User: The target is a peptidase C39 domain-containing protein from Polyangiaceae.

Target sequence: MYEQAAASARMVRQELAMSCGAACARQLLRDAAIDVPESTIRADAAFDPLDGIDARTLASTLSKMHAEAAVPMTYGGGAVHEEQLGALVHRAPFLALLRMPAGKHWVIVDRIEAGIVHVRDPGGITGDNSGSGMEATMKLGVFLEKWKRAFNGTVYRL

Starting minibinder: QLPRELVEVFTVEFEGETFIVEVFEIELPNGKPSIDVDAFDPDGTLYKLKELEKDGDTWFAVVVDEESGAEIFIKVNLKAKEAEIVDVDYEQ

Co-folded model of the target and the binder:
Amino acid sequence: MYEQAAASARMVRQELAMSCGAACARQLLRDAAIDVPESTIRADAAFDPLDGIDARTLASTLSKMHAEAAVPMTYGGGAVHEEQLGALVHRAPFLALLRMPAGKHWVIVDRIEAGIVHVRDPGGITGDNSGSGMEATMKLGVFLEKWKRAFNGTVYRL
Amino acid sequence: QLPRELVEVFTVEFEGETFIVEVFEIELPNGKPSIDVDAFDPDGTLYKLKELEKDGDTWFAVVVDEESGAEIFIKVNLKAKEAEIVDVDYEQ
């Protein structure tokens, strides 16, 4: 559950029900001034309409597309230990897989300050017609619970 | 249910309570190896596999009590012969 959430042009809206990971990757690329359609990311990552994209594959696709754009940045992906959260925050943004009520969901974590986690979420806000994703906040305890219930799935800069 | 062979039984402690995790090897219809997982909570309630993923040598399993909807979140590494419960969700 988010404490606050607002539509934001700094987050692309996911195009398909299971494409949250691809949308997060698209936004990270966009943050680096690399403009890649979500459909291109889905094709490269072998997107599964039922299961989406796993952390290792997201990391590989992000790294490849940075290299192709001559803006090199290498990503790792997988389950990480909770004790690595400080290092992840230091090298933010990173992607975190969260077990939300509707299922597993990828978000971008931008920062954690004073026990509040700031995320960009490719989901839509009910009633919002902007076509954007959202910026949102959650308490650290809530974040940690949802992250561990998704086995700490993470995509991070190396 | 696919034929399955019990290959490990783990006694796993979580928040001071003892759970049993039974791991079975199975062969998927496409011939690829996989696992099935049964778990028992301290009251002896059976939880059946709902979700399964693998990352490297670690399997990530979610098992569910179909009656209550309660879920147990389990890591299994058969090579290391280790299992861990990372959380239990009793939400109905």

All structures and binding outcomes here are computed predictions, not assay measurements.

Could D87N+D89W cost the binder some of its grip on the target?

Reply: Yes, the predicted grip loosens sharply. In the starting design, binder Asp87 and Asp89 both form salt bridges with target Arg149, and Asp87 also rests against target Lys148. The new design has no reliable placement on the target. Removing both negative charges beside Arg149 is a plausible cause, though the two mutations cannot be judged separately. The start remains the reference, the best design so far, on which new mutations are made.

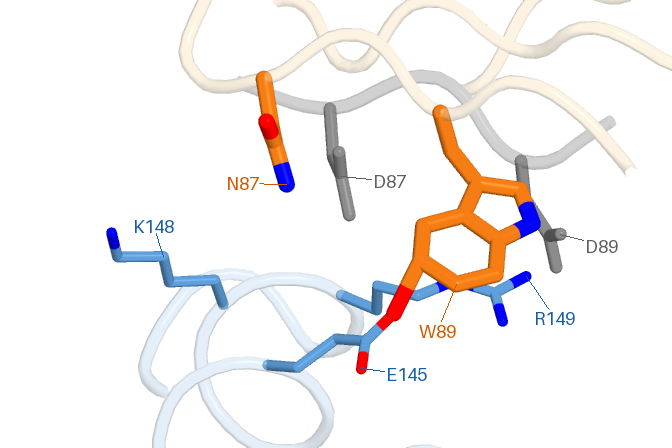
D87N+D89W is shown with target Glu145, Lys148 and Arg149, with old side chains in gray, new ones in orange and target residues in blue. These views use one predicted model apiece and draw its polar contacts as dashes; some don't hold up in repeat predictions, and the text doesn't count them.

User: Up, down, or flat: binding after E53Y+V62D?

Reply: Far down, in the prediction. In the reference, binder Glu53 pairs with target Lys104, and binder Val62 lies against target Phe151. This design removes the charge from one and puts a charge on the other, next to an aromatic ring. Either could explain why no convincing complex emerges.

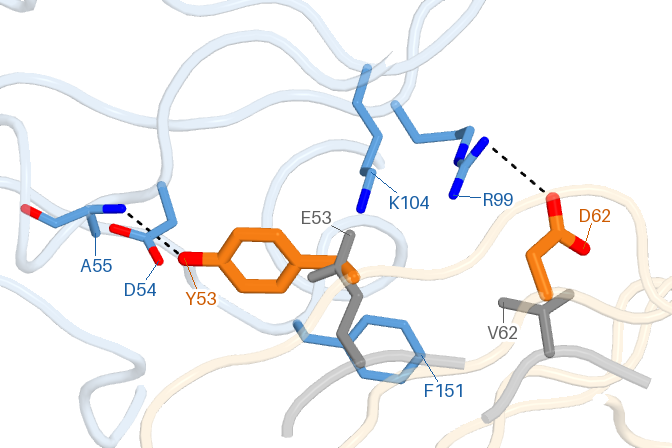
E53Y+V62D is shown with nearby target residues, including Arg99, Lys104 and Phe151.

User: Is D55I likely to be harmful to binding?

Reply: Yes, it is predicted to be harmful. Binder Asp55 makes a salt bridge with target Arg56 and a hydrogen bond to the backbone of target Ala79. An isoleucine side chain can make neither. The binder settles in a different orientation, with Ile55 only grazing target Ala102, which suggests that the aspartate helps position it.

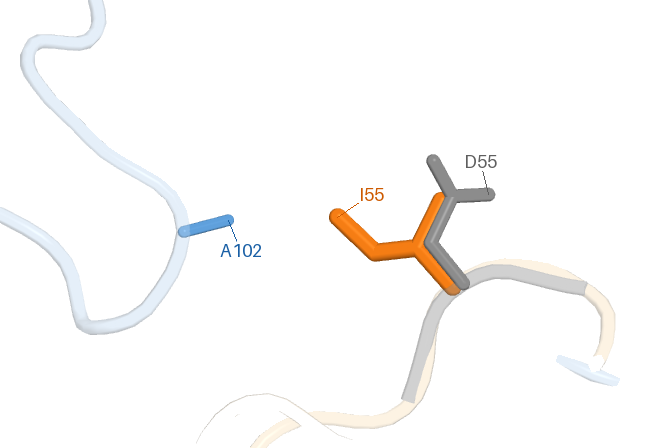
D55I is shown near target Ala102, with the old binder superimposed on the new pose.

User: Does the V86E+D89A design lose affinity for the target?

Reply: Yes, much of the predicted affinity is lost. Binder Val86 offers target Phe151 a nonpolar surface, which glutamate would replace with a charge, while alanine at binder position 89 gives up a salt bridge to target Arg149. Both may matter, but the binder's position becomes too uncertain to read new contacts.

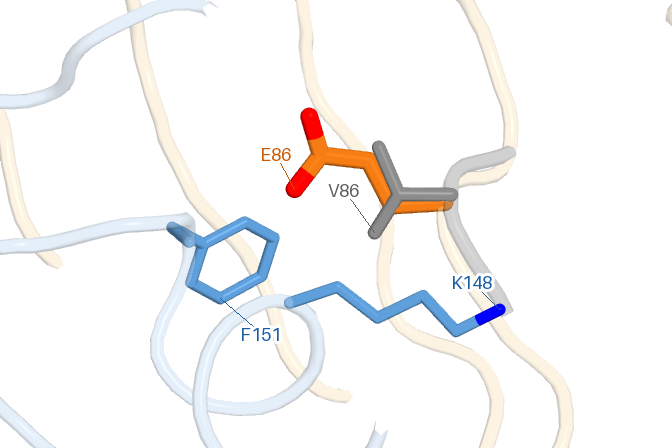
V86E is overlaid on the reference pose beside target Lys148 and Phe151.

User: Does E53D+D89Q strengthen how the binder holds onto the target?

Reply: No, modelled binding stays roughly where it was. The shorter binder Asp53 still reaches target Lys104. Binder Gln89 loses the salt bridge to target Arg149 but still lies against it, and binder Asp87 is no longer close to the like charge of target Glu145. The charge at position 89 appears dispensable in this combination, although gains and losses may cancel. Neither mutation is kept.

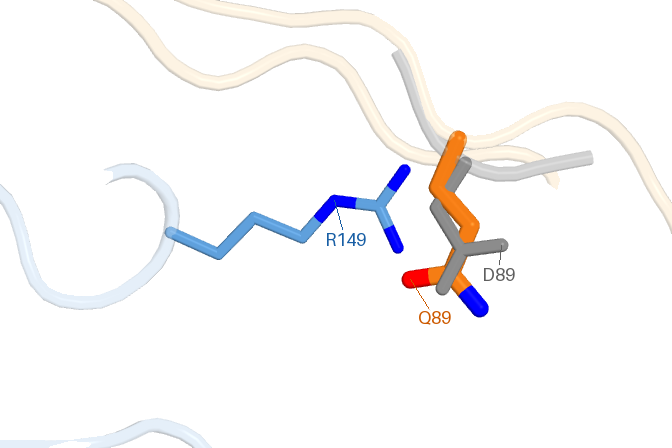
D89Q is shown beside target Arg149.

User: Could E25R+G56L loosen the binder's grip?

Reply: No, the predicted grip tightens. Binder Gly56, in a loop, hardly reaches target Arg56, whereas leucine settles against it, probably using the hydrocarbon part of the arginine side chain. Binder position 25, in the second strand, makes no lasting target contact as either glutamate or arginine. The added packing is the visible change, but neither mutation is tested alone. Both carry forward in the new reference.

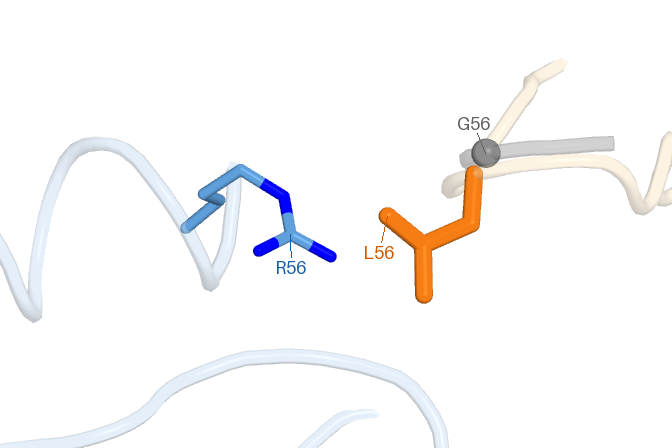
Binder mutation G56L is shown beside target Arg56.

User: Is binding up, down, or flat after L56M+A61V?

Reply: Flat, as computed. Binder Met56 lies against target Arg56 as leucine does, suggesting that either sizeable nonpolar side chain can serve. Binder position 61 only brushes target Phe151, whether alanine or valine. The reference keeps Leu56 and Ala61.

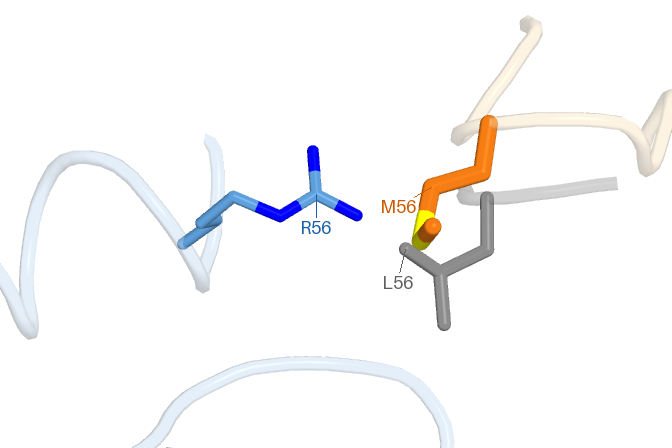
Binder mutation L56M is shown beside target Arg56.

User: Is F73L likely to harm binding?

Reply: Yes, the expected harm is large. Binder Phe73, in the sixth strand, touches target Arg99, Arg149 and Phe151 at once. Leucine keeps the latter two but loses Arg99. Elsewhere, binder Lys75 stops packing against target Phe151, and binder Asp87 against target Arg149. Being hydrophobic seems insufficient here: a broad ring suits both arginine and aromatic neighbours, and may support the surrounding contacts.

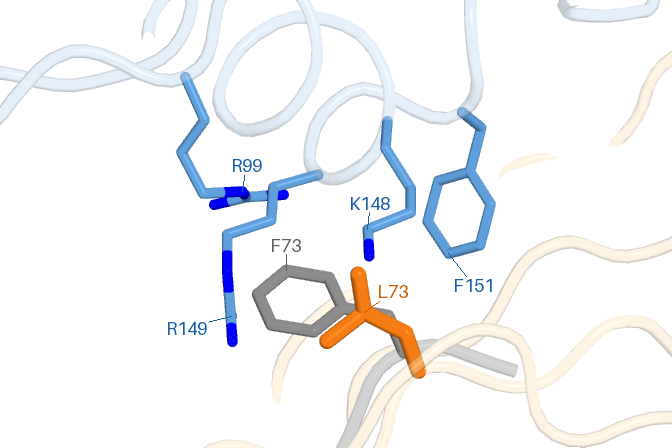
F73L is shown among target Arg99, Lys148, Arg149 and Phe151.

User: Does the F73A design lose affinity?

Reply: Yes, predicted affinity falls steeply. Alanine leaves only a methyl group where the binder's ring spans target Arg99, Arg149 and Phe151, and no dependable bound arrangement remains. This supports the idea that Phe73 is an anchor.

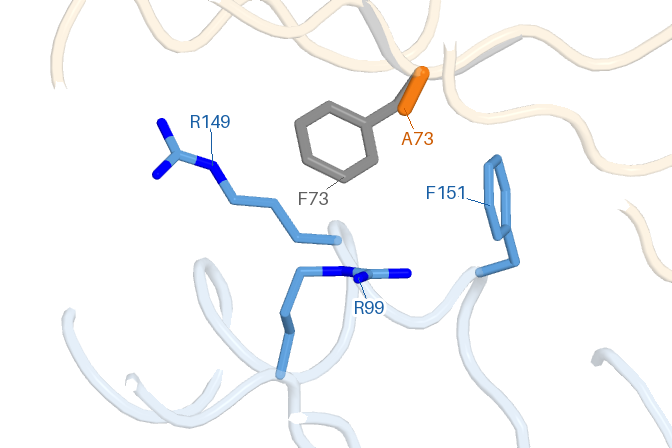
F73A is overlaid on the reference pose with target Arg99, Arg149 and Phe151.

User: Does E53V+F73H strengthen the binder's hold?

Reply: No, modelled binding gets far weaker. Valine at binder position 53 cannot form the salt bridge to target Lys104, and histidine at 73 is smaller and more polar than phenylalanine. The binder finds no clear docking position, and the loss cannot be assigned to one mutation.

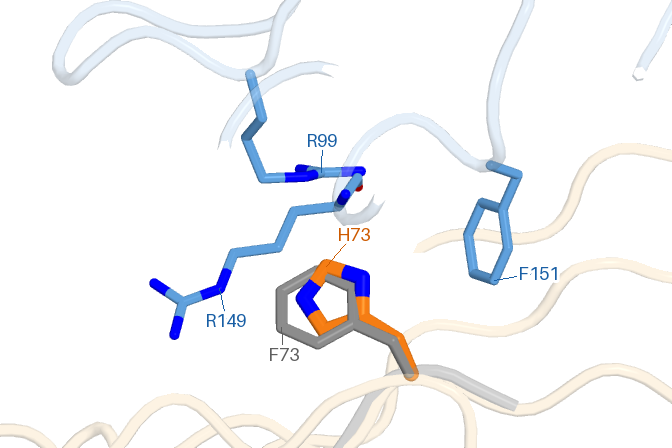
F73H is overlaid on the reference pose with target Arg99, Arg149 and Phe151.

User: Could V62D alone cost the binder some grip?

Reply: Yes, the predicted grip loosens greatly. Binder Asp62 gains a salt bridge with target Arg99 but gives up valine's packing against target Phe151. The new charge pair apparently cannot repay the lost nonpolar contact and the cost of drawing a carboxylate out of water. V62D could therefore account for the E53Y+V62D result, though that does not show E53Y to be harmless.

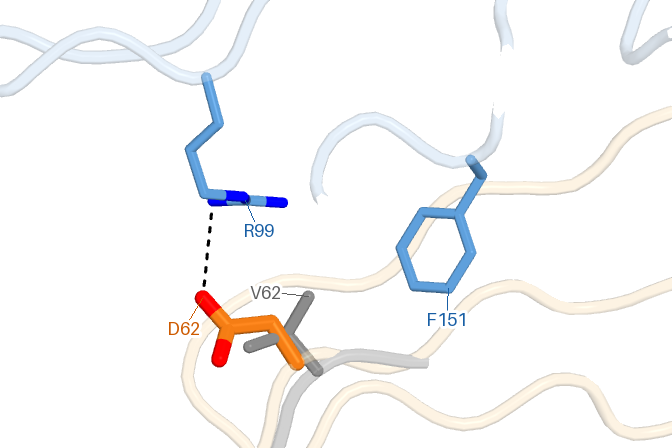
V62D is shown with target Arg99 and Phe151.

User: Up, down, or flat: binding after A61F?

Reply: Down, by the prediction. Binder position 61 has only a glancing contact with target Phe151 before and after, so the contacts do not explain the drop. Side chains alternate sides along a strand, and binder residues 60 and 62 face the target, so a bulky ring at 61 might crowd the binder's own fold.

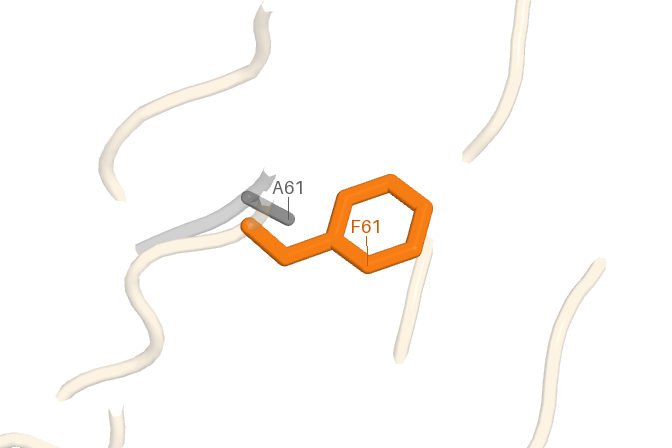
A61F is shown with no target residue close enough to be drawn.

User: Is F73Y+D87W likely to be harmful?

Reply: Yes, it is predicted to be very harmful. Binder Tyr73 keeps the ring's packing partners and adds a hydrogen bond to target Arg149. Binder Trp87 spreads across target Glu145, Lys148 and Arg149, but the aspartate's salt bridge to Arg149 is gone, and binder Asp89 no longer packs against that arginine. Disturbed pairing around Arg149 may outweigh the added contacts, although a penalty from the tyrosine hydroxyl cannot be excluded.

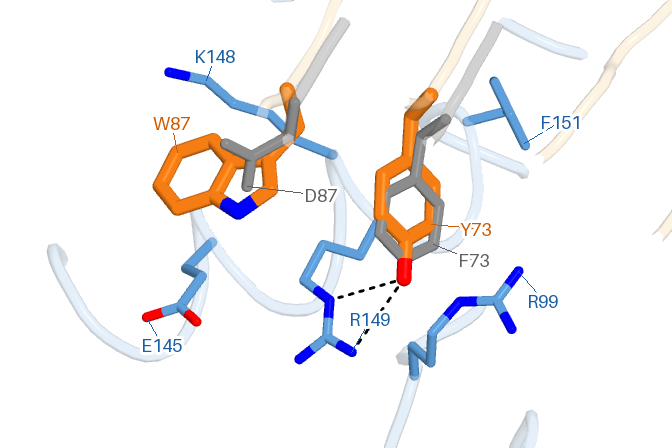
F73Y+D87W is shown with target Arg99, Glu145, Lys148, Arg149 and Phe151.

User: Does the D55E+I74R design lose affinity for the target?

Reply: Yes, the computed loss is large. In the reference, binder Asp55 pairs with target Arg56, while binder Ile74 scarcely meets target Phe151. Glutamate keeps the charge but lengthens the reach, and arginine puts a charge where isoleucine may support the binder's core. With no trustworthy complex to inspect, both explanations remain conjecture.

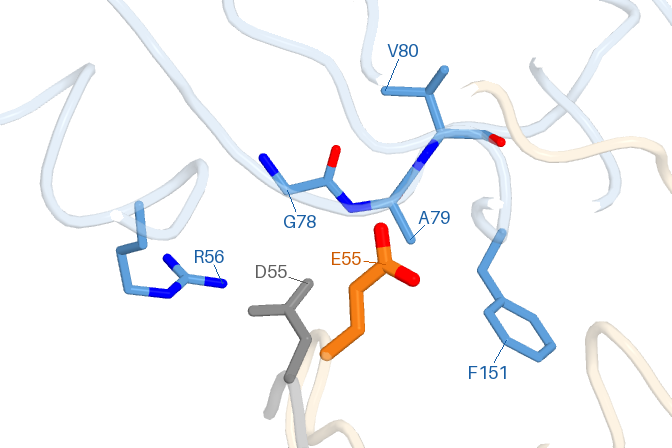
D55E is overlaid on the reference pose with target residues including Arg56, Ala79 and Phe151.

User: Does F60N strengthen how the binder holds on?

Reply: Yes, it strengthens predicted binding. Binder Phe60, in the fifth strand, presses against target Ala79 and Phe151, while Asn60 keeps only the Phe151 contact. The contacts alone do not explain the gain, though a smaller, polar side chain may fit this spot more comfortably. F60N is kept, and this design becomes the reference.

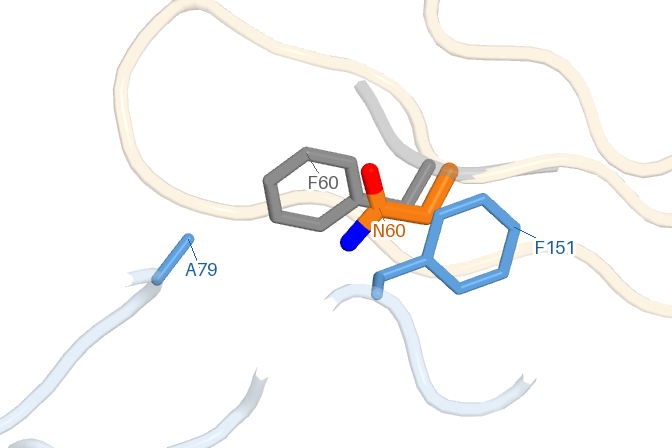
F60N is shown with target Ala79 and Phe151.

User: Could I74E cost the binder some of its grip?

Reply: Yes, the modelled grip becomes far looser. Binder Ile74 only skims target Phe151, yet with glutamate there the binder has no well-defined position on the target. The effect may be indirect, with a charge unsettling the strand that carries binder Phe73 and Lys75. That would also fit the earlier design containing I74R.

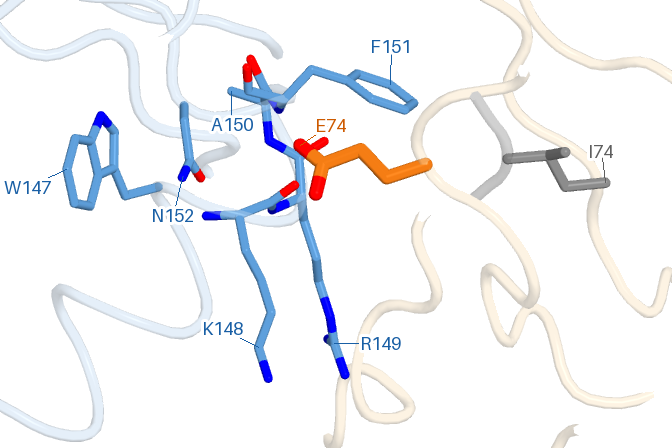
I74E is overlaid on the reference pose beside target residues Trp147 through Asn152.

User: Which design is best overall, and what does this target want from a binder?

Reply: The best carries E25R+G56L+F60N. It is predicted to bind far better than the start, with a confidently modelled interface.

Its sequence: QLPRELVEVFTVEFEGETFIVEVFRIELPNGKPSIDVDAFDPDGTLYKLKELEKDLDTWNAVVVDEESGAEIFIKVNLKAKEAEIVDVDYEQ

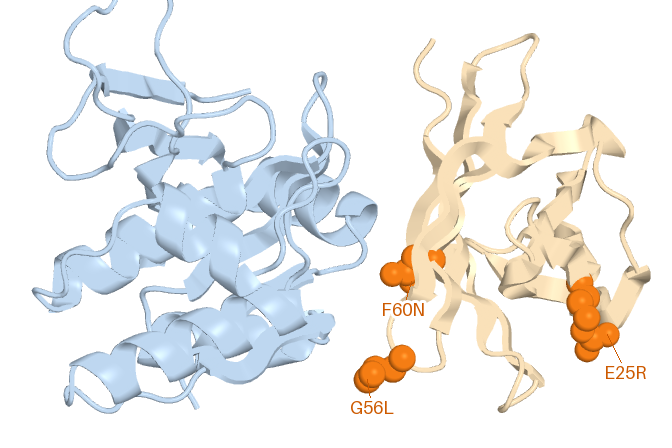
The final complex is shown with the target in pale blue, the binder in pale orange and the side chains that differ from the start as orange spheres.

The predictions favor a binder whose strands pack around target Phe151 and offer acidic side chains to the basic residues nearby. Binder Phe73 is central, reaching target Arg99, Arg149 and Phe151, and every design that replaces it fares far worse. Binder Val62 and Val86 supply nonpolar contact with Phe151, joined by packing from Asn60 and Lys75. At position 60, asparagine is preferred to phenylalanine.

Around that patch, binder Glu51 pairs with target Arg99, binder Glu53 with target Lys104, binder Asp55 with target Arg56, and binder Asp87 and Asp89 with target Arg149. Aspartate at 53 and glutamine at 89 are tolerated together, while positions 51 and 75 are untested. Leucine or methionine at binder position 56 adds packing against target Arg56, though the predicted gain is seen only alongside E25R.

The predictions argue against shrinking binder Phe73, putting an acid at 62 or 74, placing a bulky ring at 61, or trading Asp55 for isoleucine. Paired mutations also caution against a charge at 86 or losing the acid at 87. A new salt bridge or hydrogen bond is not enough to improve predicted binding when it comes at the expense of this packing and charge pairing.